# Designing an antibody Fv against ribosomal protein L38e

Target, 50S ribosomal protein L38e from the TACK group (residues unprefixed): MIYFSWWSEMPTEIKDVDEFIEISRRARYCLVKRLKDIVKLKLRTRRMLYTLKVKPSRTDEILKKIHCEVREI

Starting Fv (heavy chain H:, light chain L:, each numbered sequentially): VH: QVQLVQSGAEVKKPGASVKVSCKGSGYTSDHAYYHWVRQAPGQRLEWIGEIFPSTGITKYNQKFKGRVTLTVDISASTAYMELSSLRSEDTAVYYCARLPVLKSRSGNYIWGQGTLVTVSS VL: DVVMTQSPLSLPVTPGEPASISCRSSQSDDDDDLRWGYNWYLQKPGQSPQLLIYGAKIRASGVPDRFSGSGSGTDFTLKISRVEAEDVGVYYCMQEDDDEDTFGQGTKVEIK

Backbone model:
């Protein structure tokens, strides 16, 4: 299944907010998935889909620092 | 009401350049790309590229590398697409599109009305 | 290079009947929640393109619930449960990756 694999590697969880913001500089977009008690932010880069899990109360301040297009899903 | 209004139709000769403008009104976010897409008569939609207003960072369809330049005038809320070394194959309707606000759902893209560029010898 | 292949390229329909359009990507997205790089557009005659579905299955704002999207791996489907006269036009699948957007060839839906 060589056609599928180069960007479909498993998501990588990032725990450091500042690292996630830095990665956003080389991401094409950031997806925001809001769940009951947590928000998942996902960055689409060439090789990886990076995920950061944050509390709803911290989400808006982090999104203001993201360096790519933010999209709610 | 958020709106994208594009510049008017253009007729160009082969070898010339064209610069299409896309002016936003009612926009409140600099966290959304301006995307550019074209459609030649009877052909599929074709993505040209995108620009992120706050950084000026661009990405281009490799077919247009070296011939397309995307820019933004943030103070005027206007994006520009310039295509140089025009060929008859570049005859198409050119569209701009973007999300209107921060935290827009991905499905809320707003499209300009399109700009017909005709390249004739 | 991503290639998006649509089937059929022409789809005559009778109002009130279902319609189905397939799209195959030369690349895949295997995210467990969403296919966020896979989209469906409708271009009605004389109009700008309109996003119908994003993330493979999420309807865009204002899109009627007769439109649904599904799929996994490389195979994606748009379904219209009951075609209406205003649904005529050309339907495009599109894949976003980290670098480019790629459209399929289009499926022309028309009333027969």
């Amino acid at each position: 299944m060589i056609y599928f694999s180069w960007w479909s590697e498993m998501p990588t969880e990032i725990k450091d907010v500042d690292e996630f913001i830095e990665i956003s500089r080389r991401a094409r977009y950031c997806l925001v998935k809001r769940l009951k008690d947590i928000v998942k932010l996902k960055l689409r880069t060439r090789r990886m889909l990076y995920t950061l899990k944050v509390k709803p109360s911290r989400t808006d301040e982090i999104l203001k620092k993201i360096h790519c297009e933010v999209r709610e899903i | 009401q958020v709106q994208l209004v594009q510049s008017g139709a253009e007729v160009k000769k082969p070898g010339a350049s064209v610069k299409v403008s896309c002016k936003g009104s009612g926009y409140t976010s600099d966290h959304a790309y301006y995307h550019w897409v074209r459609q030649a008569p009877g052909q599929r939609l074709e993505w040209i590229g995108e620009i992120f207003p706050s950084t000026g960072i661009t990405k281009y369809n490799q077919k247009f590398k070296g011939r397309v330049t995307l820019t933004v005038d943030i103070s005027a809320s206007t994006a520009y697409m310039e295509l140089s070394s025009l060929r008859s194959e570049d005859t198409a309707v050119y569209y701009c599109a973007r999300l209107p606000v921060l935290k827009s759902r991905s499905g809320n893209y707003i499209w300009g009305q399109g700009t017909l560029v005709t390249v004739s010898s | 290079d991503v290639v998006m292949t649509q089937s059929p390229l022409s789809l005559p329909v009778t109002p009130g009947e279902p319609a189905s359009i397939s799209c195959r990507s030369s690349q895949s997205d295997d995210d467990d929640d969403l296919r966020w790089g896979y989209n469906w557009y409708l271009q009605k005659p004389g109009q700008s393109p309109q996003l119908l579905i994003y993330g493979a299955k999420i309807r865009a704002s204002g899109v009627p619930d007769r439109f649904s999207g599904s799929g996994s791996g490389t195979d994606f489907t748009l379904k219209i449960s009951r075609v209406e006269a205003e649904d005529v036009g050309v339907y495009y699948c599109m894949q976003e990756d980290d670098d480019e957007d790629t459209f399929g060839q289009g499926t022309k839906v028309e009333i027969k």

Every structure and outcome here is a computed prediction, not a laboratory measurement.

## Design 1

Q: Is the variant with H:Y33P and H:R105K expected to bind less well than the starting Fv, our first reference?

A: Yes, much weaker binding is predicted, so the reference stands. H:Y33 in CDR-H1 lies against R28 and E69 and hydrogen-bonds to both, whereas H:R105 only grazes E72 and I73. The variant has no reliable pose. Proline lacks both the aromatic ring and a backbone NH, a plausible but unisolated cause.

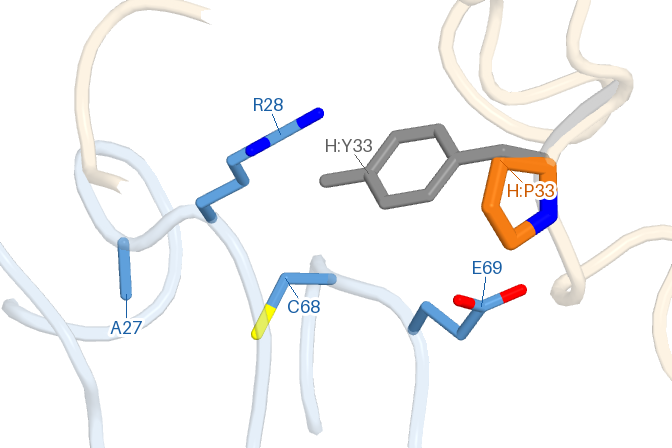
H:Y33P overlaid on the earlier pose near R28 and E69, with the old side chain gray, the new one orange and target residues blue. Throughout, dashed lines are the polar contacts of just the one model drawn; some don't hold up in repeat predictions, and the text doesn't count them.

## Design 2

Q: Could H:L99F with L:W36S boost predicted binding?

A: No, the pair likely reduces it and is dropped. In the reference, H:L99 in CDR-H3 rests on E69 and L:W36 in CDR-L1 on L31. Serine may give up hydrophobic contact and phenylalanine may crowd its site, but the variant cannot be placed confidently.

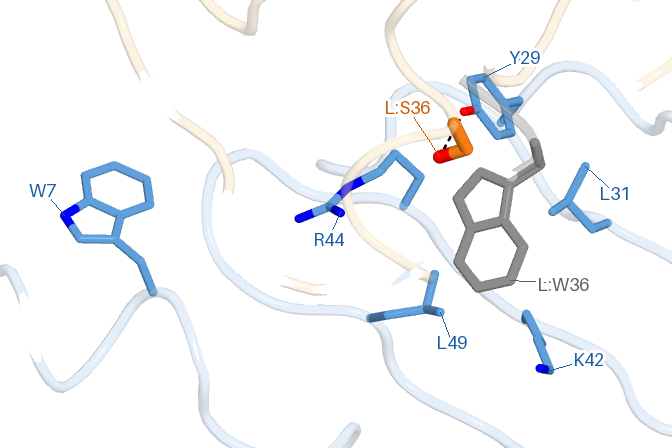
L:W36S with target residues Y29, L31, K42 and L49.

## Design 3

Q: Is the interaction likely to be reinforced by H:S104H with L:E96D?

A: No, it is predicted to be badly undermined, and neither is kept. H:S104 pairs backbone to backbone with E72, and L:E96 in CDR-L3 forms a salt bridge with R71. The shorter aspartate might not reach, though no dependable pose shows this.

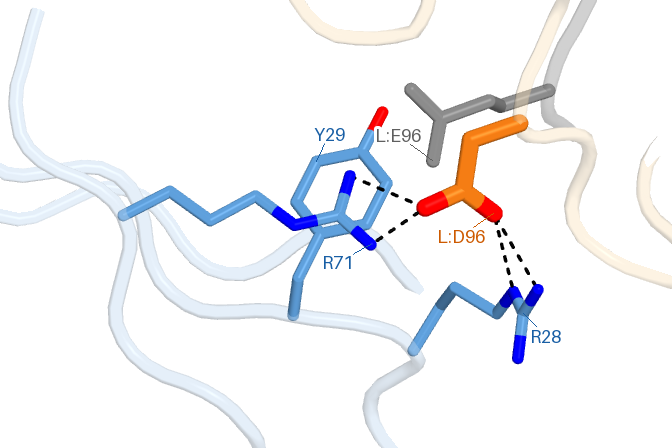
L:E96D with target residues R28, Y29 and R71.

## Design 4

Q: Is the variant with H:L99F, L:R35Y and L:G37W modelled as worse at binding than the reference?

A: Yes, it is predicted to be worse and is set aside. Beforehand, H:L99 contacts E69, L:R35 has no stable partner and L:G37 just brushes Y29. All three replacements add aromatic bulk, but the uncertain pose leaves the loss unexplained.

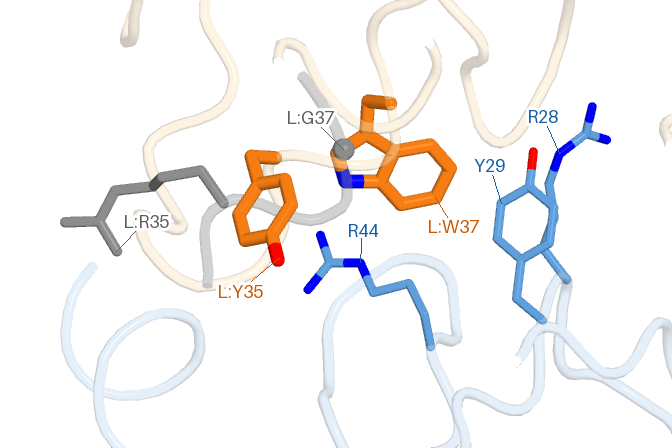
L:G37W and L:R35Y with target residues R28, Y29 and R44.

## Design 5

Q: Does the variant with L:G37W and L:D97N retain less computed affinity than the reference?

A: No, it is predicted to hold more and becomes the reference. Where glycine hardly reached Y29, L:W37 lies against Y29, L31 and R44. L:N97 keeps the backbone hydrogen bond to R28, which H:K59 now touches too. L:D31 loses K42 and L49, and L:W36 loses L31. A broad indole over aromatic and aliphatic groups plausibly outweighs those losses, although neither replacement is tested alone.

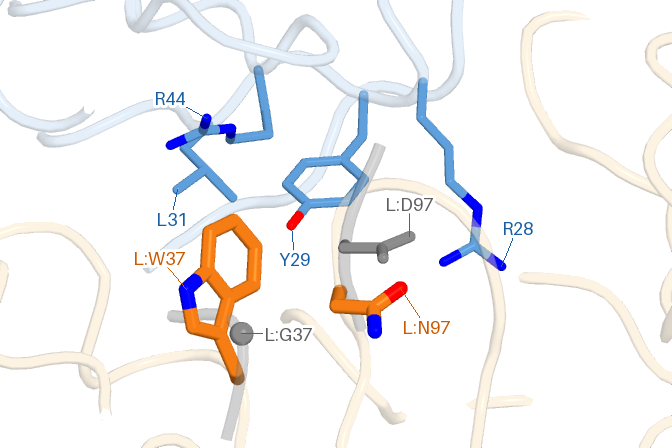
L:G37W and L:D97N with target residues R28, Y29, L31 and R44.

## Design 6

Q: Is the variant with H:Y33L and H:L99F likely to gain or lose affinity?

A: It is expected to lose affinity, so the reference stays. In a shifted pose, H:L33 still touches R28 but gives up tyrosine's hydrogen bonds and E69 contact. H:F99 adds a backbone hydrogen bond to E69 and reaches R71, while H:F52 leaves H67 and C68. The gains apparently fail to compensate.

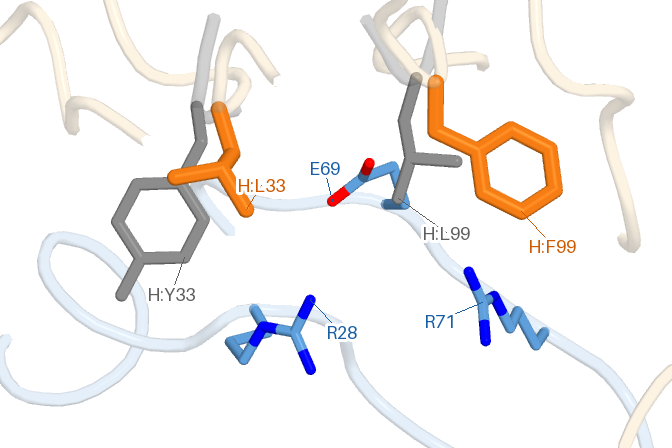
H:Y33L and H:L99F near R28, E69 and R71, with the old binder overlaid on the new pose.

## Design 7

Q: Is the variant with H:H31K and H:G107A expected to bind less well than the reference?

A: No, comparable binding is predicted, and neither replacement is adopted. H:H31 hydrogen-bonds to the backbone of K64, and the flexible lysine reaches that of I66 as well. Neither residue at H:107 makes a lasting contact. The pose shifts, bringing like charges together (H:K59 with R28, H:R105 with R34), which may offset the extra bond.

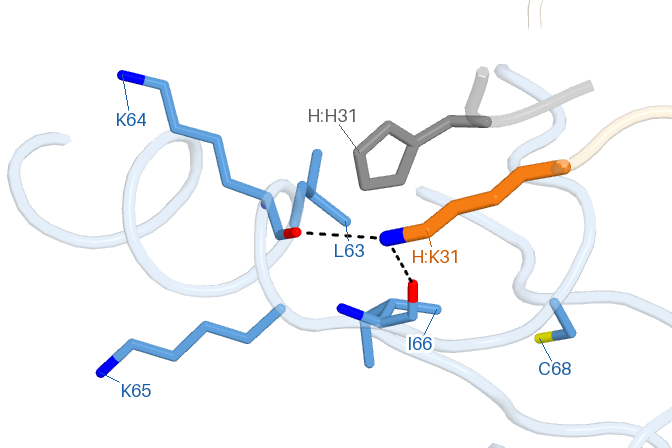
H:H31K with target residues K64, K65 and I66.

## Design 8

Q: Could H:N108Q with L:R35Y boost predicted binding?

A: No, the pair likely reduces it sharply and is discarded. Neither original residue consistently touches the target, and no trustworthy pose emerges, so contacts do not explain the result.

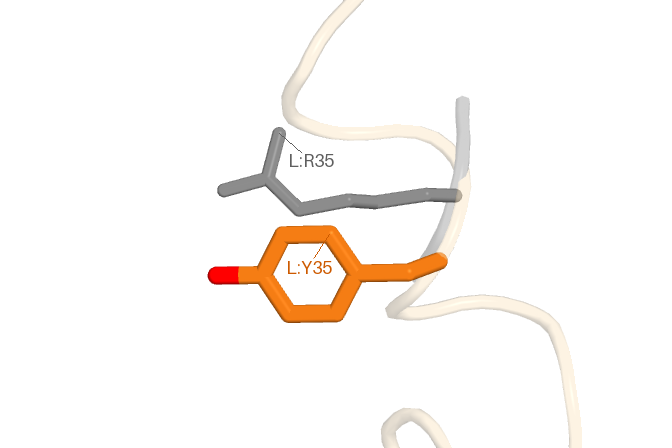
L:R35Y, with no target residue close enough to draw.

## Design 9

Q: Is the interaction likely to be reinforced by H:H31K with H:S54Y?

A: Yes, it is predicted to be reinforced, and this becomes the reference. H:K31 again bonds to the K64 and I66 backbones. In CDR-H2, H:S54 had no regular partner, but H:Y54 rests against H67 and hydrogen-bonds to it. As the pose shifts, L:Y54 gains E72 and L:I58 gains I73, while H:F52 leaves H67 and H:K103 loses its D60 salt bridge. Since design 7 carried H:H31K without a net gain, tyrosine's reach and ring are the likelier explanation.

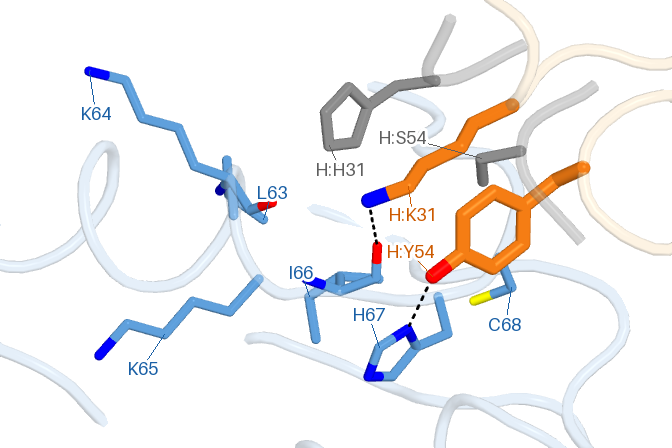
H:H31K and H:S54Y with target residues K64, I66 and H67.

## Design 10

Q: Is the variant with H:I57G and L:R35Y modelled as worse at binding than the reference?

A: Yes, it is predicted to be worse and is not kept. Neither position holds the target before or after, and H:S106 even gains a backbone bond with E72. The contacts offer no reason for the decline.

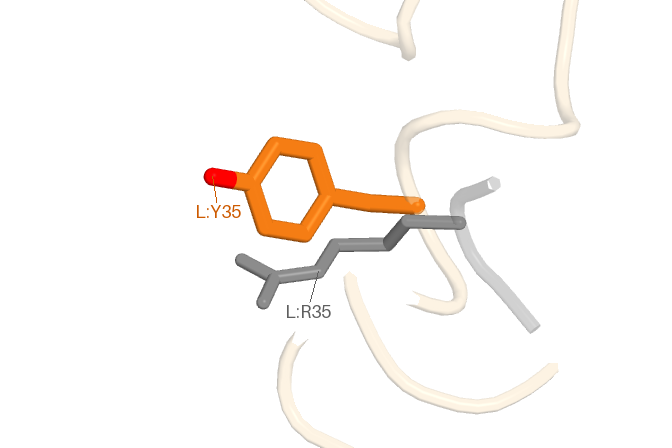
L:R35Y, with no target residue within drawing range.

## Design 11

Q: Does the variant with H:A32G and L:D30E retain less computed affinity than the reference?

A: Yes, it is expected to retain far less and is dropped. H:32 skims E69 either way, and L:30 loses only a faint contact with E9. However, the pose moves, breaking the hydrogen bonds from H:Y54 to H67 and from L:Y54 to E72. Glycine may loosen CDR-H1, but the local contacts explain little.

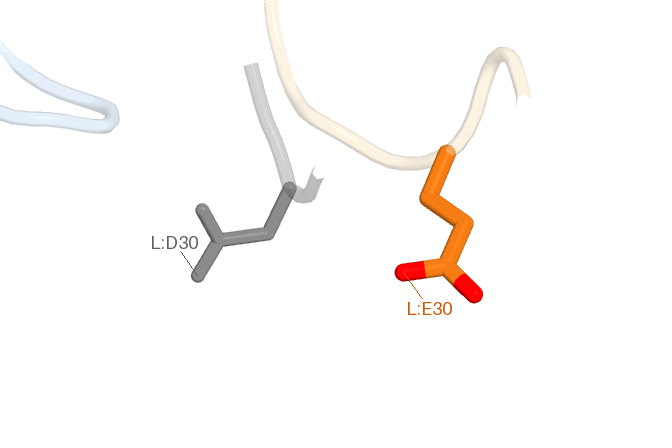
L:D30E, with the old binder overlaid on the new pose and no target residue near enough to show.

## Design 12

Q: Is the variant with H:Y33L and H:R105K likely to gain or lose affinity?

A: It is expected to lose a great deal, leaving the reference unchanged. H:L33 keeps E69 but loses R28, while H:K105 sits more closely on E72 than arginine did. The shifted pose also costs H:Y54 its hydrogen bond to H67. As in design 6, leucine seems unable to span both of tyrosine's partners.

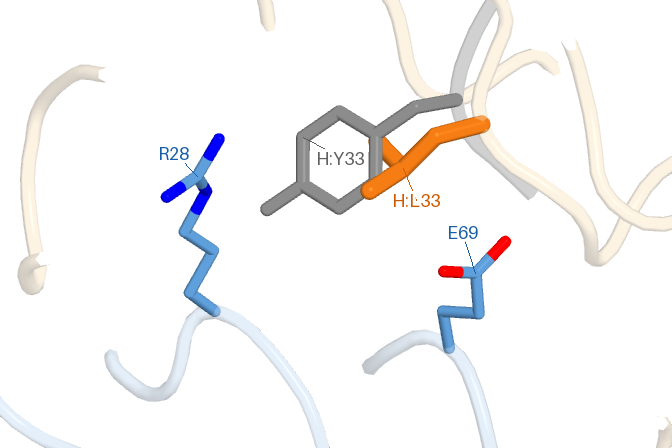
H:Y33L with target residues R28 and E69.

## Design 13

Q: Is the variant with H:V101S and L:R35Y expected to bind less well than the reference?

A: Yes, weaker binding is predicted, and the reference holds. Neither site engages the target steadily in either form. A pose shift adds CDR-H3 backbone bonds with E72 but removes light-chain contacts with E72 and I73 and the salt bridge from L:D99 to R46, suggesting an indirect effect.

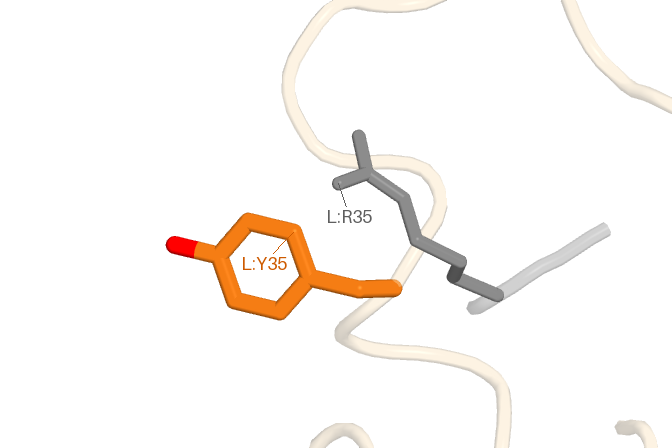
L:R35Y, with no target residue near enough to appear.

## Design 14

Q: Could H:V101S, H:R105I and H:S106A together boost predicted binding?

A: Yes, they likely boost it, giving a new reference. H:I105 settles against E72, which arginine only grazed. H:A106, unlike the serine it replaces, touches R71 and pairs with the E72 backbone, and H:S104 regains its own E72 bond. H:S101 stays unengaged, while L:Y54 and L:I58 lose E72 and I73. Less polar side chains may help CDR-H3 lie along this strand, but the credit belongs to the set.

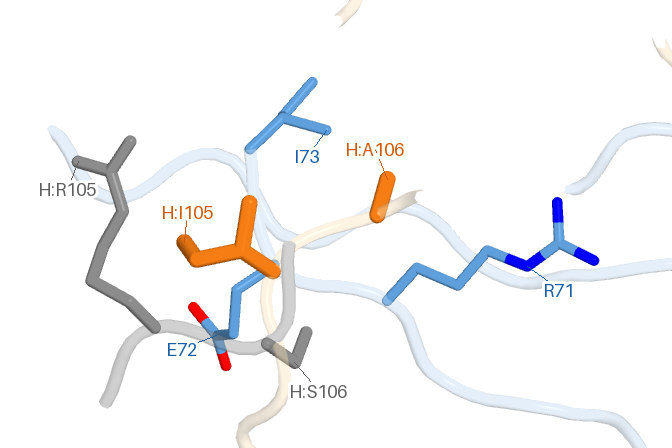
H:S106A and H:R105I near R71, E72 and I73, with the old binder overlaid on the new pose.

## Design 15

Q: Is the interaction likely to be reinforced by H:F52W with L:D31N?

A: No, it is predicted to be severely undermined, and both are rejected. H:F52 contacts C68 and E69, whereas tryptophan covers H67 and C68. H:Y54 loses H67 and H:K31 loses I66, so the larger ring may displace its neighbors. L:N31 removes a like-charge pairing with E9, along with the contact itself.

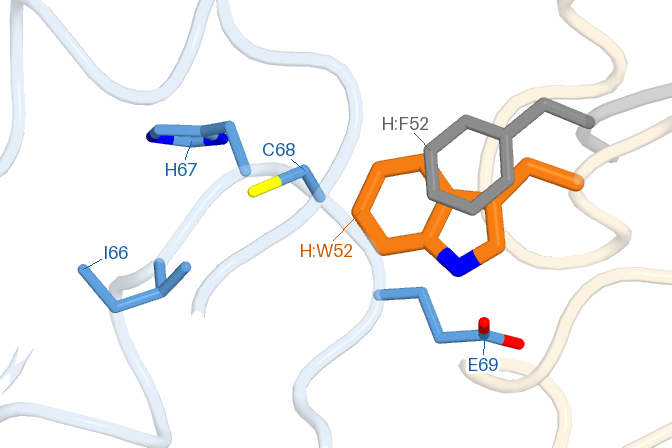
H:F52W with target residues I66, H67, C68 and E69.

## Design 16

Q: Is the variant with H:E50D, L:D31Y and L:E96Y predicted to be worse at binding than the reference?

A: Yes, it is modelled as worse and is not adopted. In a shifted pose, H:D50 preserves the R28 salt bridge, and L:Y31 extends contact from E9 to M10 and P11. L:Y96 touches R71 but forfeits glutamate's salt bridges to R28 and R71. Added packing probably cannot replace that charge pairing.

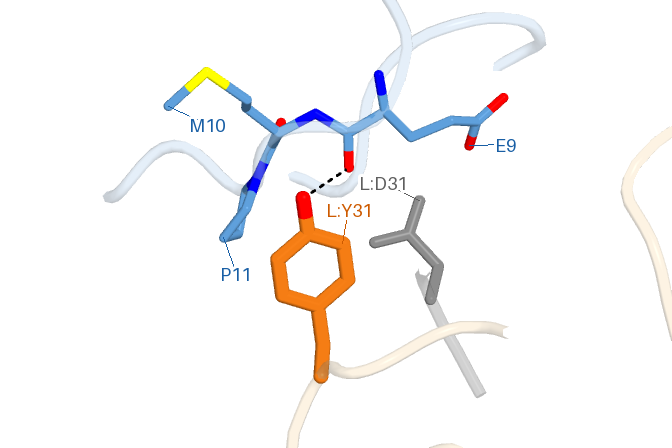
L:D31Y near E9, M10 and P11, with the old binder overlaid on the new pose.

## Design 17

Q: Does the variant with H:Y33P, H:L99F and L:D29L retain less computed affinity than the reference?

A: Yes, it is predicted to retain far less and is discarded. L:D29 has no consistent partner, but H:Y33 holds R28 and shares E69 with H:L99. Altering both heavy-chain residues may dismantle that patch, though the variant's placement is too uncertain to tell.

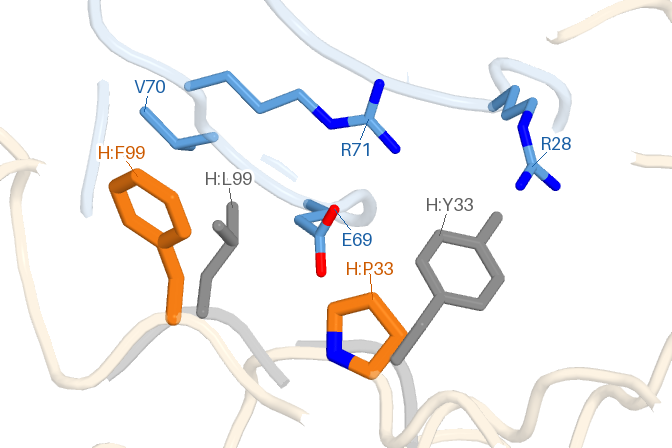
H:Y33P and H:L99F overlaid on the earlier pose near R28, E69 and R71.

## Design 18

Q: Is the variant with H:F52G and H:K103L likely to gain or lose affinity?

A: It is expected to lose heavily, so the reference remains. Leucine should ease the repulsion between H:K103 and R34, but glycine removes the ring covering C68 and E69. That loss may dominate, although no reliable pose confirms it.

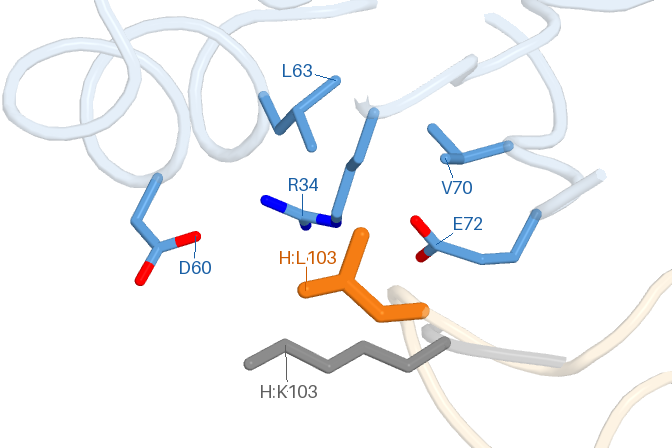
H:K103L with target residues R34, D60 and E72.

## What the predictions favor

Design 14 is the best overall, with far better predicted binding than the start. It carries H:H31K, H:S54Y, H:V101S, H:R105I, H:S106A, L:G37W and L:D97N.

Final sequence: VH: QVQLVQSGAEVKKPGASVKVSCKGSGYTSDKAYYHWVRQAPGQRLEWIGEIFPYTGITKYNQKFKGRVTLTVDISASTAYMELSSLRSEDTAVYYCARLPSLKSIAGNYIWGQGTLVTVSS VL: DVVMTQSPLSLPVTPGEPASISCRSSQSDDDDDLRWWYNWYLQKPGQSPQLLIYGAKIRASGVPDRFSGSGSGTDFTLKISRVEAEDVGVYYCMQENDDEDTFGQGTKVEIK

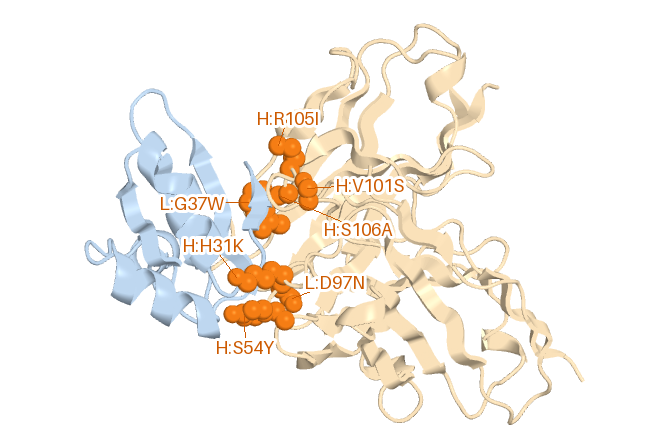
The final complex, with the target pale blue, the binder pale orange and side chains that differ from the start as orange spheres.

The predictions favor well-fitted aromatics: H:Y33 across R28 and E69, H:F52 on C68 and E69, H:Y54 on H67, and L:W37 on Y29, L31 and I73. Acids suit the target's arginines, with H:E50 meeting R28, L:E96 bridging R28 and R71, and L:D99 meeting R46. CDR-H3 pairs with the E72 backbone through small H:S104 and H:A106, on either side of hydrophobic H:I105, while H:K31 donates hydrogen bonds to the K64 and I66 backbones.

Because replacements always come in groups, individual warnings are inferences. The predictions disfavor designs with proline or leucine at H:33, glycine or tryptophan at H:52, phenylalanine at H:99, or aspartate or tyrosine at L:96. Tyrosine at L:35, where arginine contacts R44 and R46 in the final complex, is also best avoided.